# Shaping a minibinder for a dienelactone hydrolase domain

How can a small helical protein cover greasy side chains while also satisfying the charged and polar groups among them? That is the problem posed by this site on a dienelactone hydrolase domain-containing protein from Pentapetalae. Nothing here has been assayed: all structures and effects on binding are model predictions.

Target sequence: MSGPQCCANPPTLNPNGGAGHVEKLGGLNAYVTGSPDSKLAVLLISDIHGYEAPNLRKLADKVAAAGFYVGVPDFFHGDPYVADGGKPLQEWIKDHGVDKGFEEAKPVIQALKSKGITSIGAAGFCWGAKVVVQLAKREFIQAAVLLHPSFVTVDDIKGVEVPLSILGAEIDRLSPPVLVKEFEEALNAKSGVDSFVKIFPKVAHGWTVRYNVEDETAVKAAEEAHQNLLEWFAKYVK

Starting binder, 72 residues: QDVEELIKIFAYMLENPDLTMQEAMEIFDQLGIDEDIKNELMMMFFAYAEGDYDDYDDFEGLEEFFRSFLDQ

The two are predicted to dock like this:
Amino acid sequence: MSGPQCCANPPTLNPNGGAGHVEKLGGLNAYVTGSPDSKLAVLLISDIHGYEAPNLRKLADKVAAAGFYVGVPDFFHGDPYVADGGKPLQEWIKDHGVDKGFEEAKPVIQALKSKGITSIGAAGFCWGAKVVVQLAKREFIQAAVLLHPSFVTVDDIKGVEVPLSILGAEIDRLSPPVLVKEFEEALNAKSGVDSFVKIFPKVAHGWTVRYNVEDETAVKAAEEAHQNLLEWFAKYVK
Amino acid sequence: QDVEELIKIFAYMLENPDLTMQEAMEIFDQLGIDEDIKNELMMMFFAYAEGDYDDYDDFEGLEEFFRSFLDQ
Repeated sequence: MSGPQCCANPPTLNPNGGAGHVEKLGGLNAYVTGSPDSKLAVLLISDIHGYEAPNLRKLADKVAAAGFYVGVPDFFHGDPYVADGGKPLQEWIKDHGVDKGFEEAKPVIQALKSKGITSIGAAGFCWGAKVVVQLAKREFIQAAVLLHPSFVTVDDIKGVEVPLSILGAEIDRLSPPVLVKEFEEALNAKSGVDSFVKIFPKVAHGWTVRYNVEDETAVKAAEEAHQNLLEWFAKYVK
Repeated sequence: QDVEELIKIFAYMLENPDLTMQEAMEIFDQLGIDEDIKNELMMMFFAYAEGDYDDYDDFEGLEEFFRSFLDQ
């Protein structure tokens, strides 16, 4: 069940989840799934709960089933935000800035290229959306998706050079609909950058990966965004 | 910008739980807050918006935290 405004379904982390496995990718531990022979990759860059979140790995496996090599890197180095026994969030955020995430993502991109990957998409969730919007340049990736973004500004959007989709929540203090519409306006003003922006009704920040798997309505709402993400990458990651 | 002014703005945001990030950003723009400081305030608001901190109910403890955070 989605909470009304805090999106308070923190995941129960599982280091052994998913159909893939963990290996090093560009110096980070990463959950990887899909065929190692693929020339096409997608990176999923997590929210504050990190790369062991079960619904995120389930999405990674779904993307892999669509024909992509998929990586979910550990930007938090084994120190994800954990509500019940970890650091308070105000202390945690001091240690895990988005600028550090962008710097650490660059070697991951190089590692994918060194494996023979020729086209890379990236999707970012909440915290991860700020990393992905910085990667959304021709030198790094070929297409990007931002999901219930956090920390993303209109200036970030103005700097995007590749096809960008933004999948926003109607109920979101961090990226409210009016801000997402400003992102859309900035994208529409750009020449040669395809975009798709959608605000999903009756869902809250985090709905795409922090849904209760027993809540059929929440699952369907998350899957609608997952389908948009898959269609975007099928179109541009070739 | 000075630290005390920013802490007063954040205290106002805590007293108004219906205030959104968009509304908070508009206030920051009206006050002419530097872009570097805006990034730090966005991280603080993120923590507030996502947090279930026991500590943010204590204005004195929370104020000390944000002074430390802003002084990085």

Initially, the binder's third helix lies against target Leu89, Gln90, Ile93, Phe151 and Leu174, while the backbone of an earlier loop hydrogen-bonds to target Arg173. Each mutant is built on, and compared with, the best design so far, called the template. Residues belong to the binder unless marked as the target's.

## Glutamine in place of Phe46

Will this mutation let the binder engage the target more strongly?

Result: No, less strongly, the model predicts. Phe46, on helix 3, nestles among target Ile48, Ile93, Cys126, Ser150, Phe151 and Leu174. The mutant cannot be placed reliably, probably because a polar amide suits this largely nonpolar pocket poorly. The template stays.

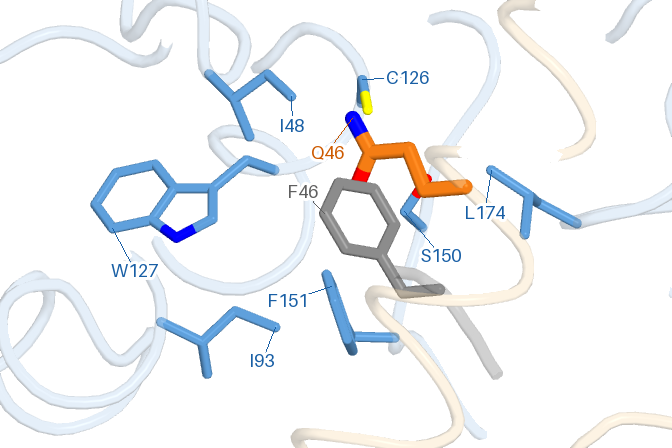
Glutamine (orange) in place of Phe46 (gray), with target residues in blue, including Ile48, Trp127, Phe151 and Leu174. Throughout, dashed lines are the polar contacts of just the one model drawn; the text goes by what most predictions agree on, which may be fewer bonds.

## Methionine in place of Leu19, glutamate in place of Gly61

Do these mutations make a better binder?

Result: Yes, they are predicted to, and both enter the template. The binder shifts: loop residue 19 and Met21 lose backbone hydrogen bonds to target Arg173, while Met13 and Asn16 gain them, and Thr20 meets target Pro176. Position 61, on helix 4, has no lasting contact either way. Neither mutation can take sole credit.

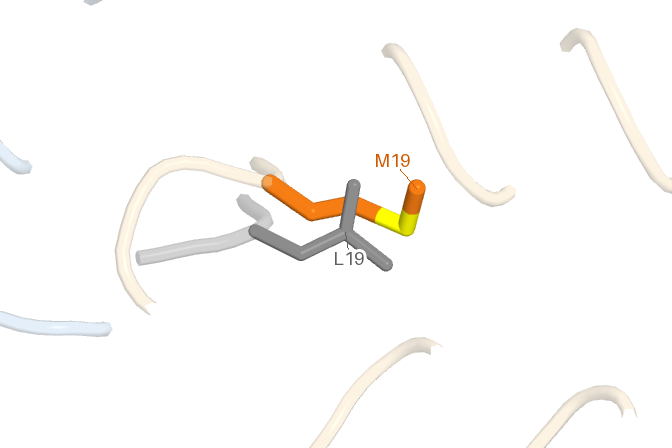
Methionine in place of Leu19, with the old binder overlaid on the new pose and no target residue close enough to show.

## Tyrosine in place of Gln22, isoleucine in place of Met43

If the template acquires this pair, which way does binding move?

Result: Upward, the model predicts, and both are kept. On helix 2, Gln22 hydrogen-bonds to the backbone of target Val154; Tyr22 instead lies against target Pro176, Val178 and Leu179 and hydrogen-bonds to target Glu182. A ring tipped with a hydroxyl plausibly suits that mixed patch. Credit is uncertain, though, since residue 43 on helix 3 also trades target Phe151 for Gln90, and Met21 regains its backbone bond.

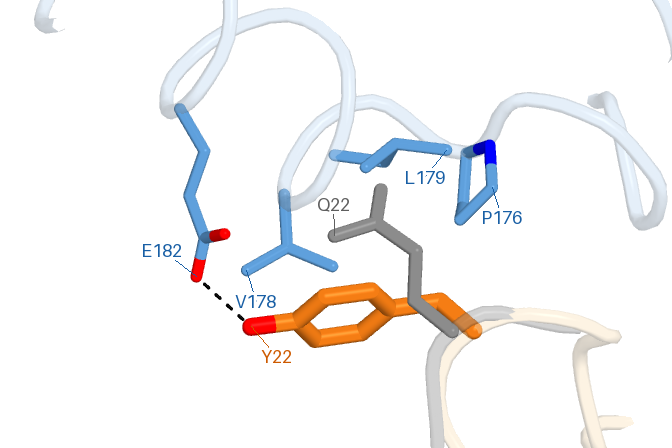
Tyrosine in place of Gln22 beside target Pro176, Val178, Leu179 and Glu182, with the old binder overlaid on the new pose.

## Leucine in place of Phe45, phenylalanine in place of Leu62

Is this mutant a weaker or stronger partner?

Result: Much weaker, by prediction, so it is dropped. Phe45, on helix 3, rests against target Arg173 and Leu174, whereas leucine only grazes the latter. Position 62, on helix 4, stays off the interface, though added bulk might disturb the binder's own packing.

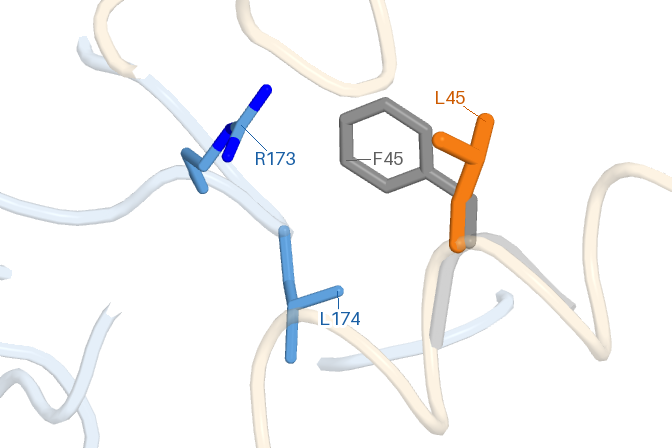
Leucine in place of Phe45, with target Arg173 and Leu174.

## Aspartate in place of Ala47, valine in place of Ala49, aspartate in place of Glu61

Will these mutations strengthen engagement?

Result: No, predicted binding is about as strong, and the template stands. On helix 3, Asp47 adds a hydrogen bond to target Gln90 and Val49 reaches target Arg173. However, residue 61 loses its bond to target Gln90, and Glu50 its bond to target His205. Gains and losses may cancel.

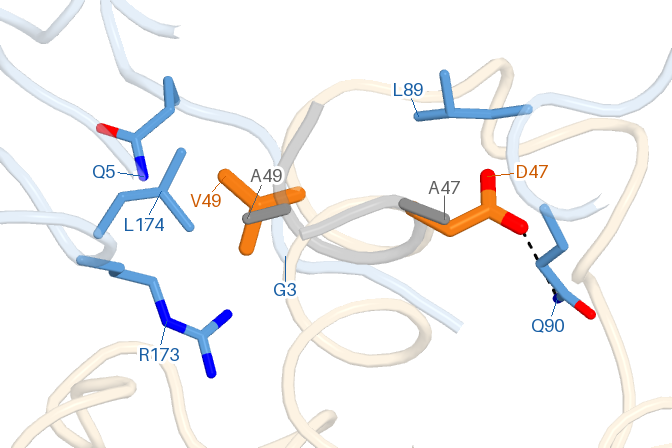
Aspartate in place of Ala47 and valine in place of Ala49, with target Leu89, Gln90, Arg173 and Leu174.

## Histidine in place of Glu40, tyrosine in place of Phe45

Does this pair improve the binder?

Result: No, it is predicted to be worse and is set aside. Helix 3 loses the salt bridge from Glu40 to target Lys94, Tyr45 only brushes target Arg173, and the binder shifts. The lost charge, the added hydroxyl or both could be responsible.

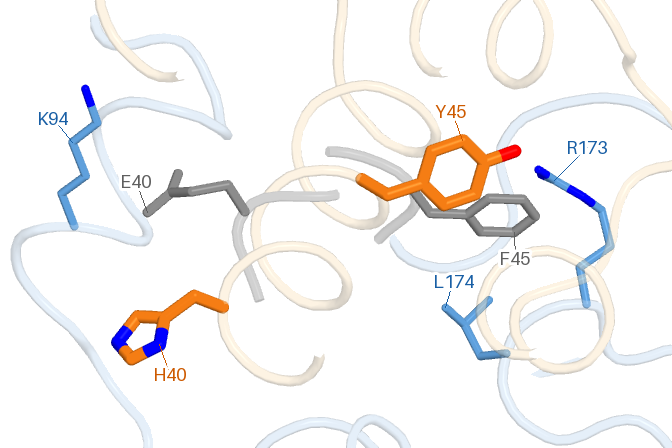
Tyrosine in place of Phe45 and histidine in place of Glu40, with target Lys94, Arg173 and Leu174.

## Histidine in place of Tyr22, serine in place of Phe45, tryptophan in place of Tyr53

Where would binding move with these mutations?

Result: Sharply downward, in the model, so none is kept. No dependable pose emerges. Replacing the well-packed Tyr22 and Phe45 seems a likelier cause than changing loop residue Tyr53, which lacks a stable contact in the template.

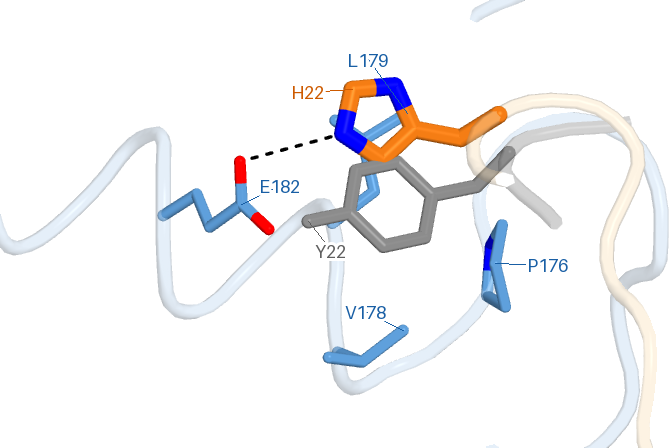
Histidine in place of Tyr22, with target Pro176, Val178, Leu179 and Glu182.

## Aspartate in place of Glu50, tyrosine in place of Phe65

Does this pair give a weaker or stronger partner?

Result: Weaker, it appears from the prediction, and the template stays. Glu50, on helix 3, hydrogen-bonds to target His205 and forms a salt bridge with target Arg210. In a shifted pose, Asp50 meets target Gln5 instead, suggesting that the same charge on a shorter side chain falls short. Tyr65, on helix 4, merely skims target Glu91 and Lys94.

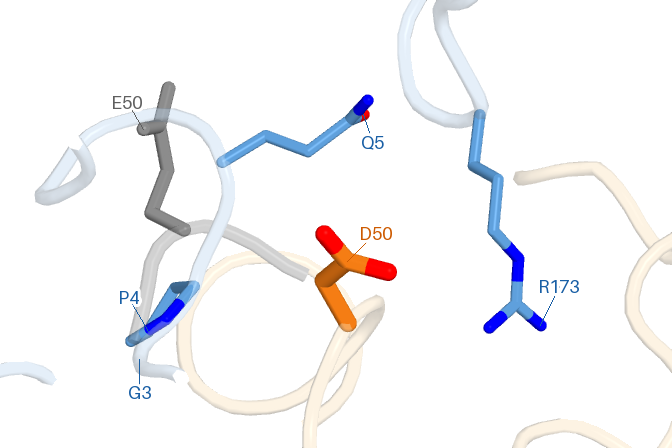
Aspartate in place of Glu50 with target Gly3, Pro4, Gln5 and Arg173, the old binder overlaid on the new pose.

## Leucine in place of Asn16, methionine in place of both Glu40 and Ala47

Will this mutant hold the target more strongly?

Result: No, far less strongly, by prediction, and it is discarded. In the template, Asn16's backbone bonds to target Arg173, Glu40 pairs with target Lys94, and Ala47 fits against target Leu89 and Gln90. Lost charge or crowding could matter, but the mutant's placement is too uncertain to tell.

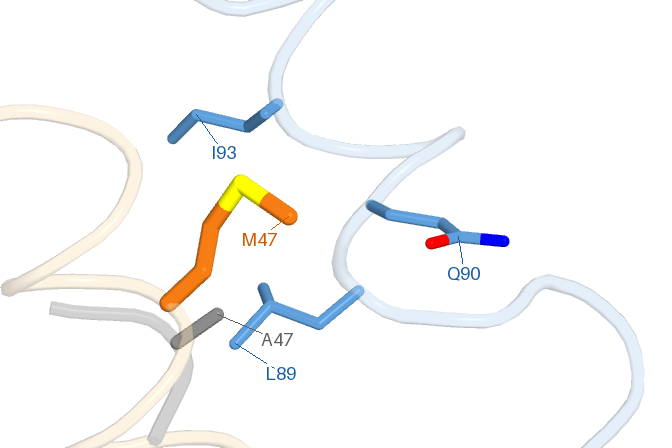
Methionine in place of Ala47, with target Leu89, Gln90 and Ile93.

## Alanine in place of Glu40, leucine in place of Phe45

Do these mutations make a better binder?

Result: No, a worse one in the model, so neither is kept. The salt bridge to target Lys94 disappears, and Leu45 again scarcely reaches target Leu174. New helix 4 contacts with target Gln90 and Lys94 apparently fail to compensate.

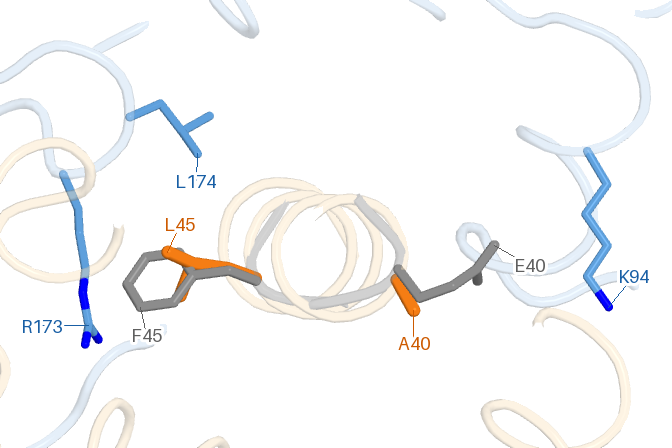
Leucine in place of Phe45 and alanine in place of Glu40, with target Lys94, Arg173 and Leu174.

## Isoleucine in place of Leu14

If the template takes this mutation, which way does binding go?

Result: Probably nowhere; the prediction stays flat and Leu14 remains. This helix 1 position goes from glancing contact with target Arg173 to a backbone hydrogen bond, without evident benefit.

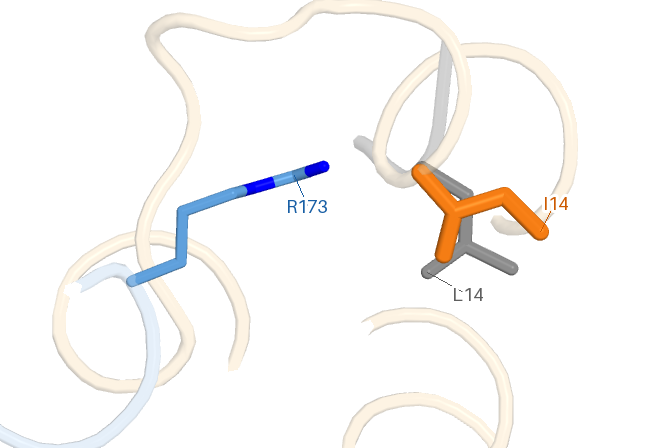
Isoleucine in place of Leu14, with target Arg173.

## Aspartate in place of Glu40, leucine in place of Phe46

Is this a weaker or stronger partner?

Result: Far weaker, as computed, and it is dropped. The model finds no trustworthy pose. Leucine may underfill the pocket that Phe46 occupies, and aspartate may not reach target Lys94; the effects cannot be separated.

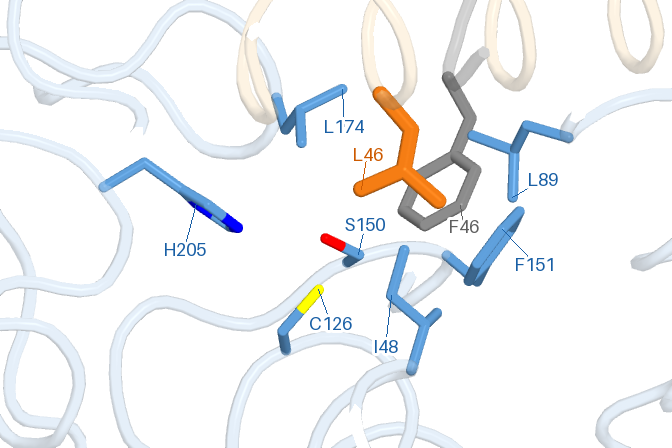
Leucine in place of Phe46, with target residues including Ile48, Cys126, Phe151 and Leu174.

## Isoleucine in place of Tyr48

Will this mutation let the binder engage more strongly?

Result: Yes, more strongly, the model predicts, and it joins the template. Both side chains at this helix 3 position hardly touch target Arg173, so direct contacts do not explain the gain. Elsewhere, Pro17 gains a backbone hydrogen bond to that arginine and Asp52 meets target Ala83.

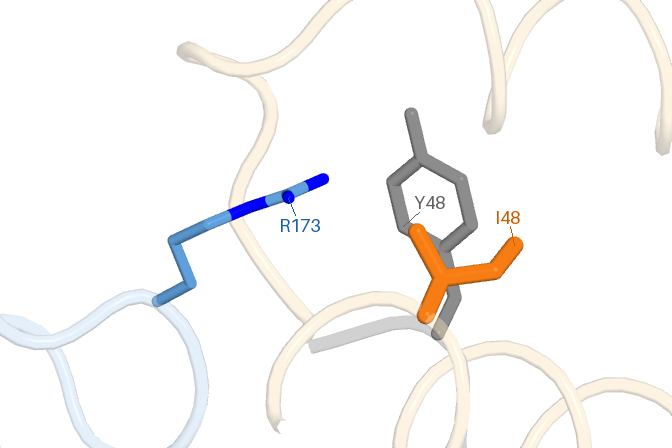
Isoleucine in place of the binder's Tyr48, with target Arg173.

## Arginine in place of Asn16

Does this mutation improve the binder?

Result: No, the prediction worsens, and Asn16 stays. Either loop residue only grazes target Arg173, and Asp52 loses touch with target Ala83. Repulsion between the arginines is conceivable, but the contacts offer no clear cause.

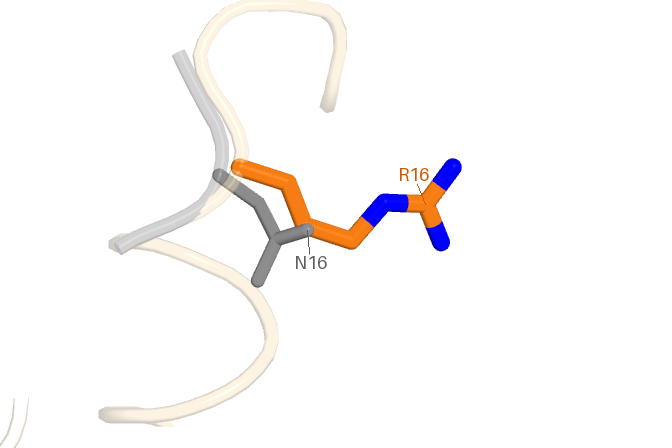
Arginine in place of Asn16, with no target residue near enough to draw.

## Arginine in place of Met25, glutamate in place of Met42, leucine in place of Tyr53

Which direction would binding take with these mutations?

Result: Upward, according to the model, and all are carried forward. On helix 2, where Met25 has no lasting contact, the long Arg25 donates a hydrogen bond to the backbone of target Val152. Residue 42 eases away from target Phe151, residue 53 still skims target Gln90, and Asp52 gains a bond to the backbone of target Leu89. The new polar contacts may explain the gain, but no mutation is isolated.

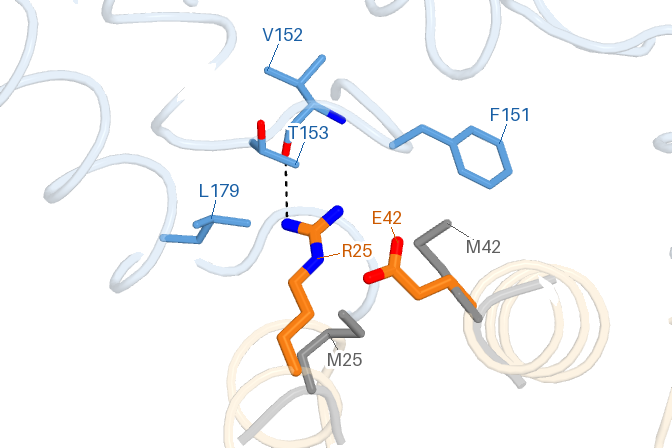
Arginine in place of Met25 and glutamate in place of Met42, with target Phe151, Val152, Thr153 and Leu179.

## Glutamate in place of Leu31, serine in place of Asp34, aspartate in place of Glu64

Is this mutant a weaker or stronger partner?

Result: Apparently neither, by prediction, so the template is unchanged. These positions, on helix 2, a loop and helix 4, make no persistent target contact before or after.

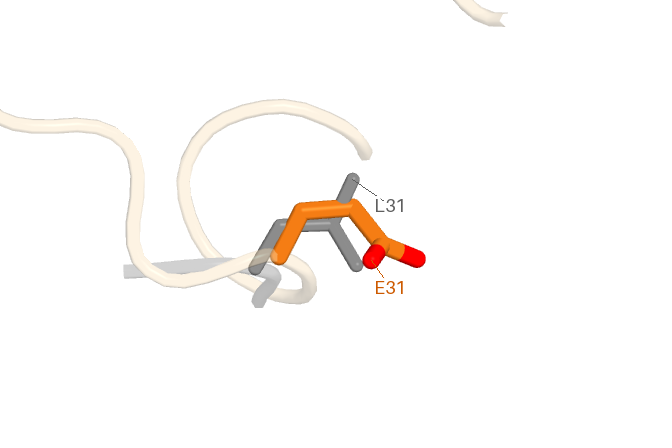
Glutamate in place of Leu31, with no target residue close enough to show.

## Aspartate in place of Phe45, leucine in place of Glu50, isoleucine in place of Leu53

Will these mutations tighten engagement?

Result: No, predicted binding is much weaker, and they are dropped. Asp45 forms a salt bridge with target Arg173, but Asn16, Pro17 and Met21 lose their backbone bonds to it, perhaps because the acid competes for the arginine. Leu50 forfeits the salt bridge to target Arg210, while residue 53 remains marginal.

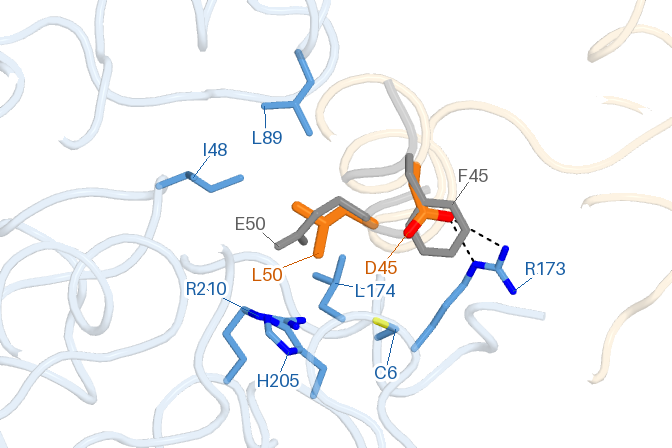
Leucine in place of Glu50 and aspartate in place of Phe45, with target residues including Leu89, Arg173, His205 and Arg210.

## What this target wants

The best design is the template formed with arginine in place of Met25, glutamate in place of Met42 and leucine in place of Tyr53. It also carries Met19, Tyr22, Ile43, Ile48 and Glu61. Its interface is modelled with confidence, and it is predicted to bind far better than the start.

Final sequence: QDVEELIKIFAYMLENPDMTMYEAREIFDQLGIDEDIKNELEIMFFAIAEGDLDDYDDFEELEEFFRSFLDQ

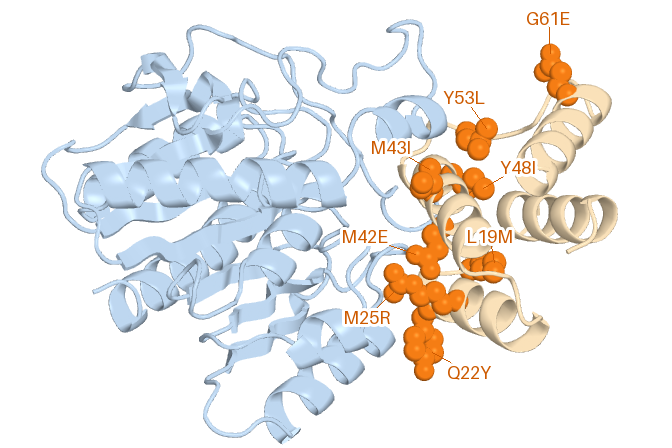
The final complex, with the target pale blue, the binder pale orange and side chains that differ from the start as orange spheres.

The predictions favor phenylalanine at 46, in the pocket lined by target Ile48, Phe151 and Leu174, and at 45, against target Arg173 and Leu174. They favor glutamates at 40 and 50, reaching target Lys94 and Arg210, and a backbone around residues 16 to 21 that hydrogen-bonds to target Arg173. Tyr22 beside target Val178 and Glu182, and Arg25 at the backbone of target Val152, extend the interface. Most of these preferences are inferred from combined mutations; isoleucine at binder position 48 helps on its own, for unclear reasons.

The predictions argue against polar or smaller residues at 45 and 46, and against shortening or neutralizing either glutamate. They also caution against trusting a new hydrogen bond or salt bridge when it comes at the expense of existing contacts.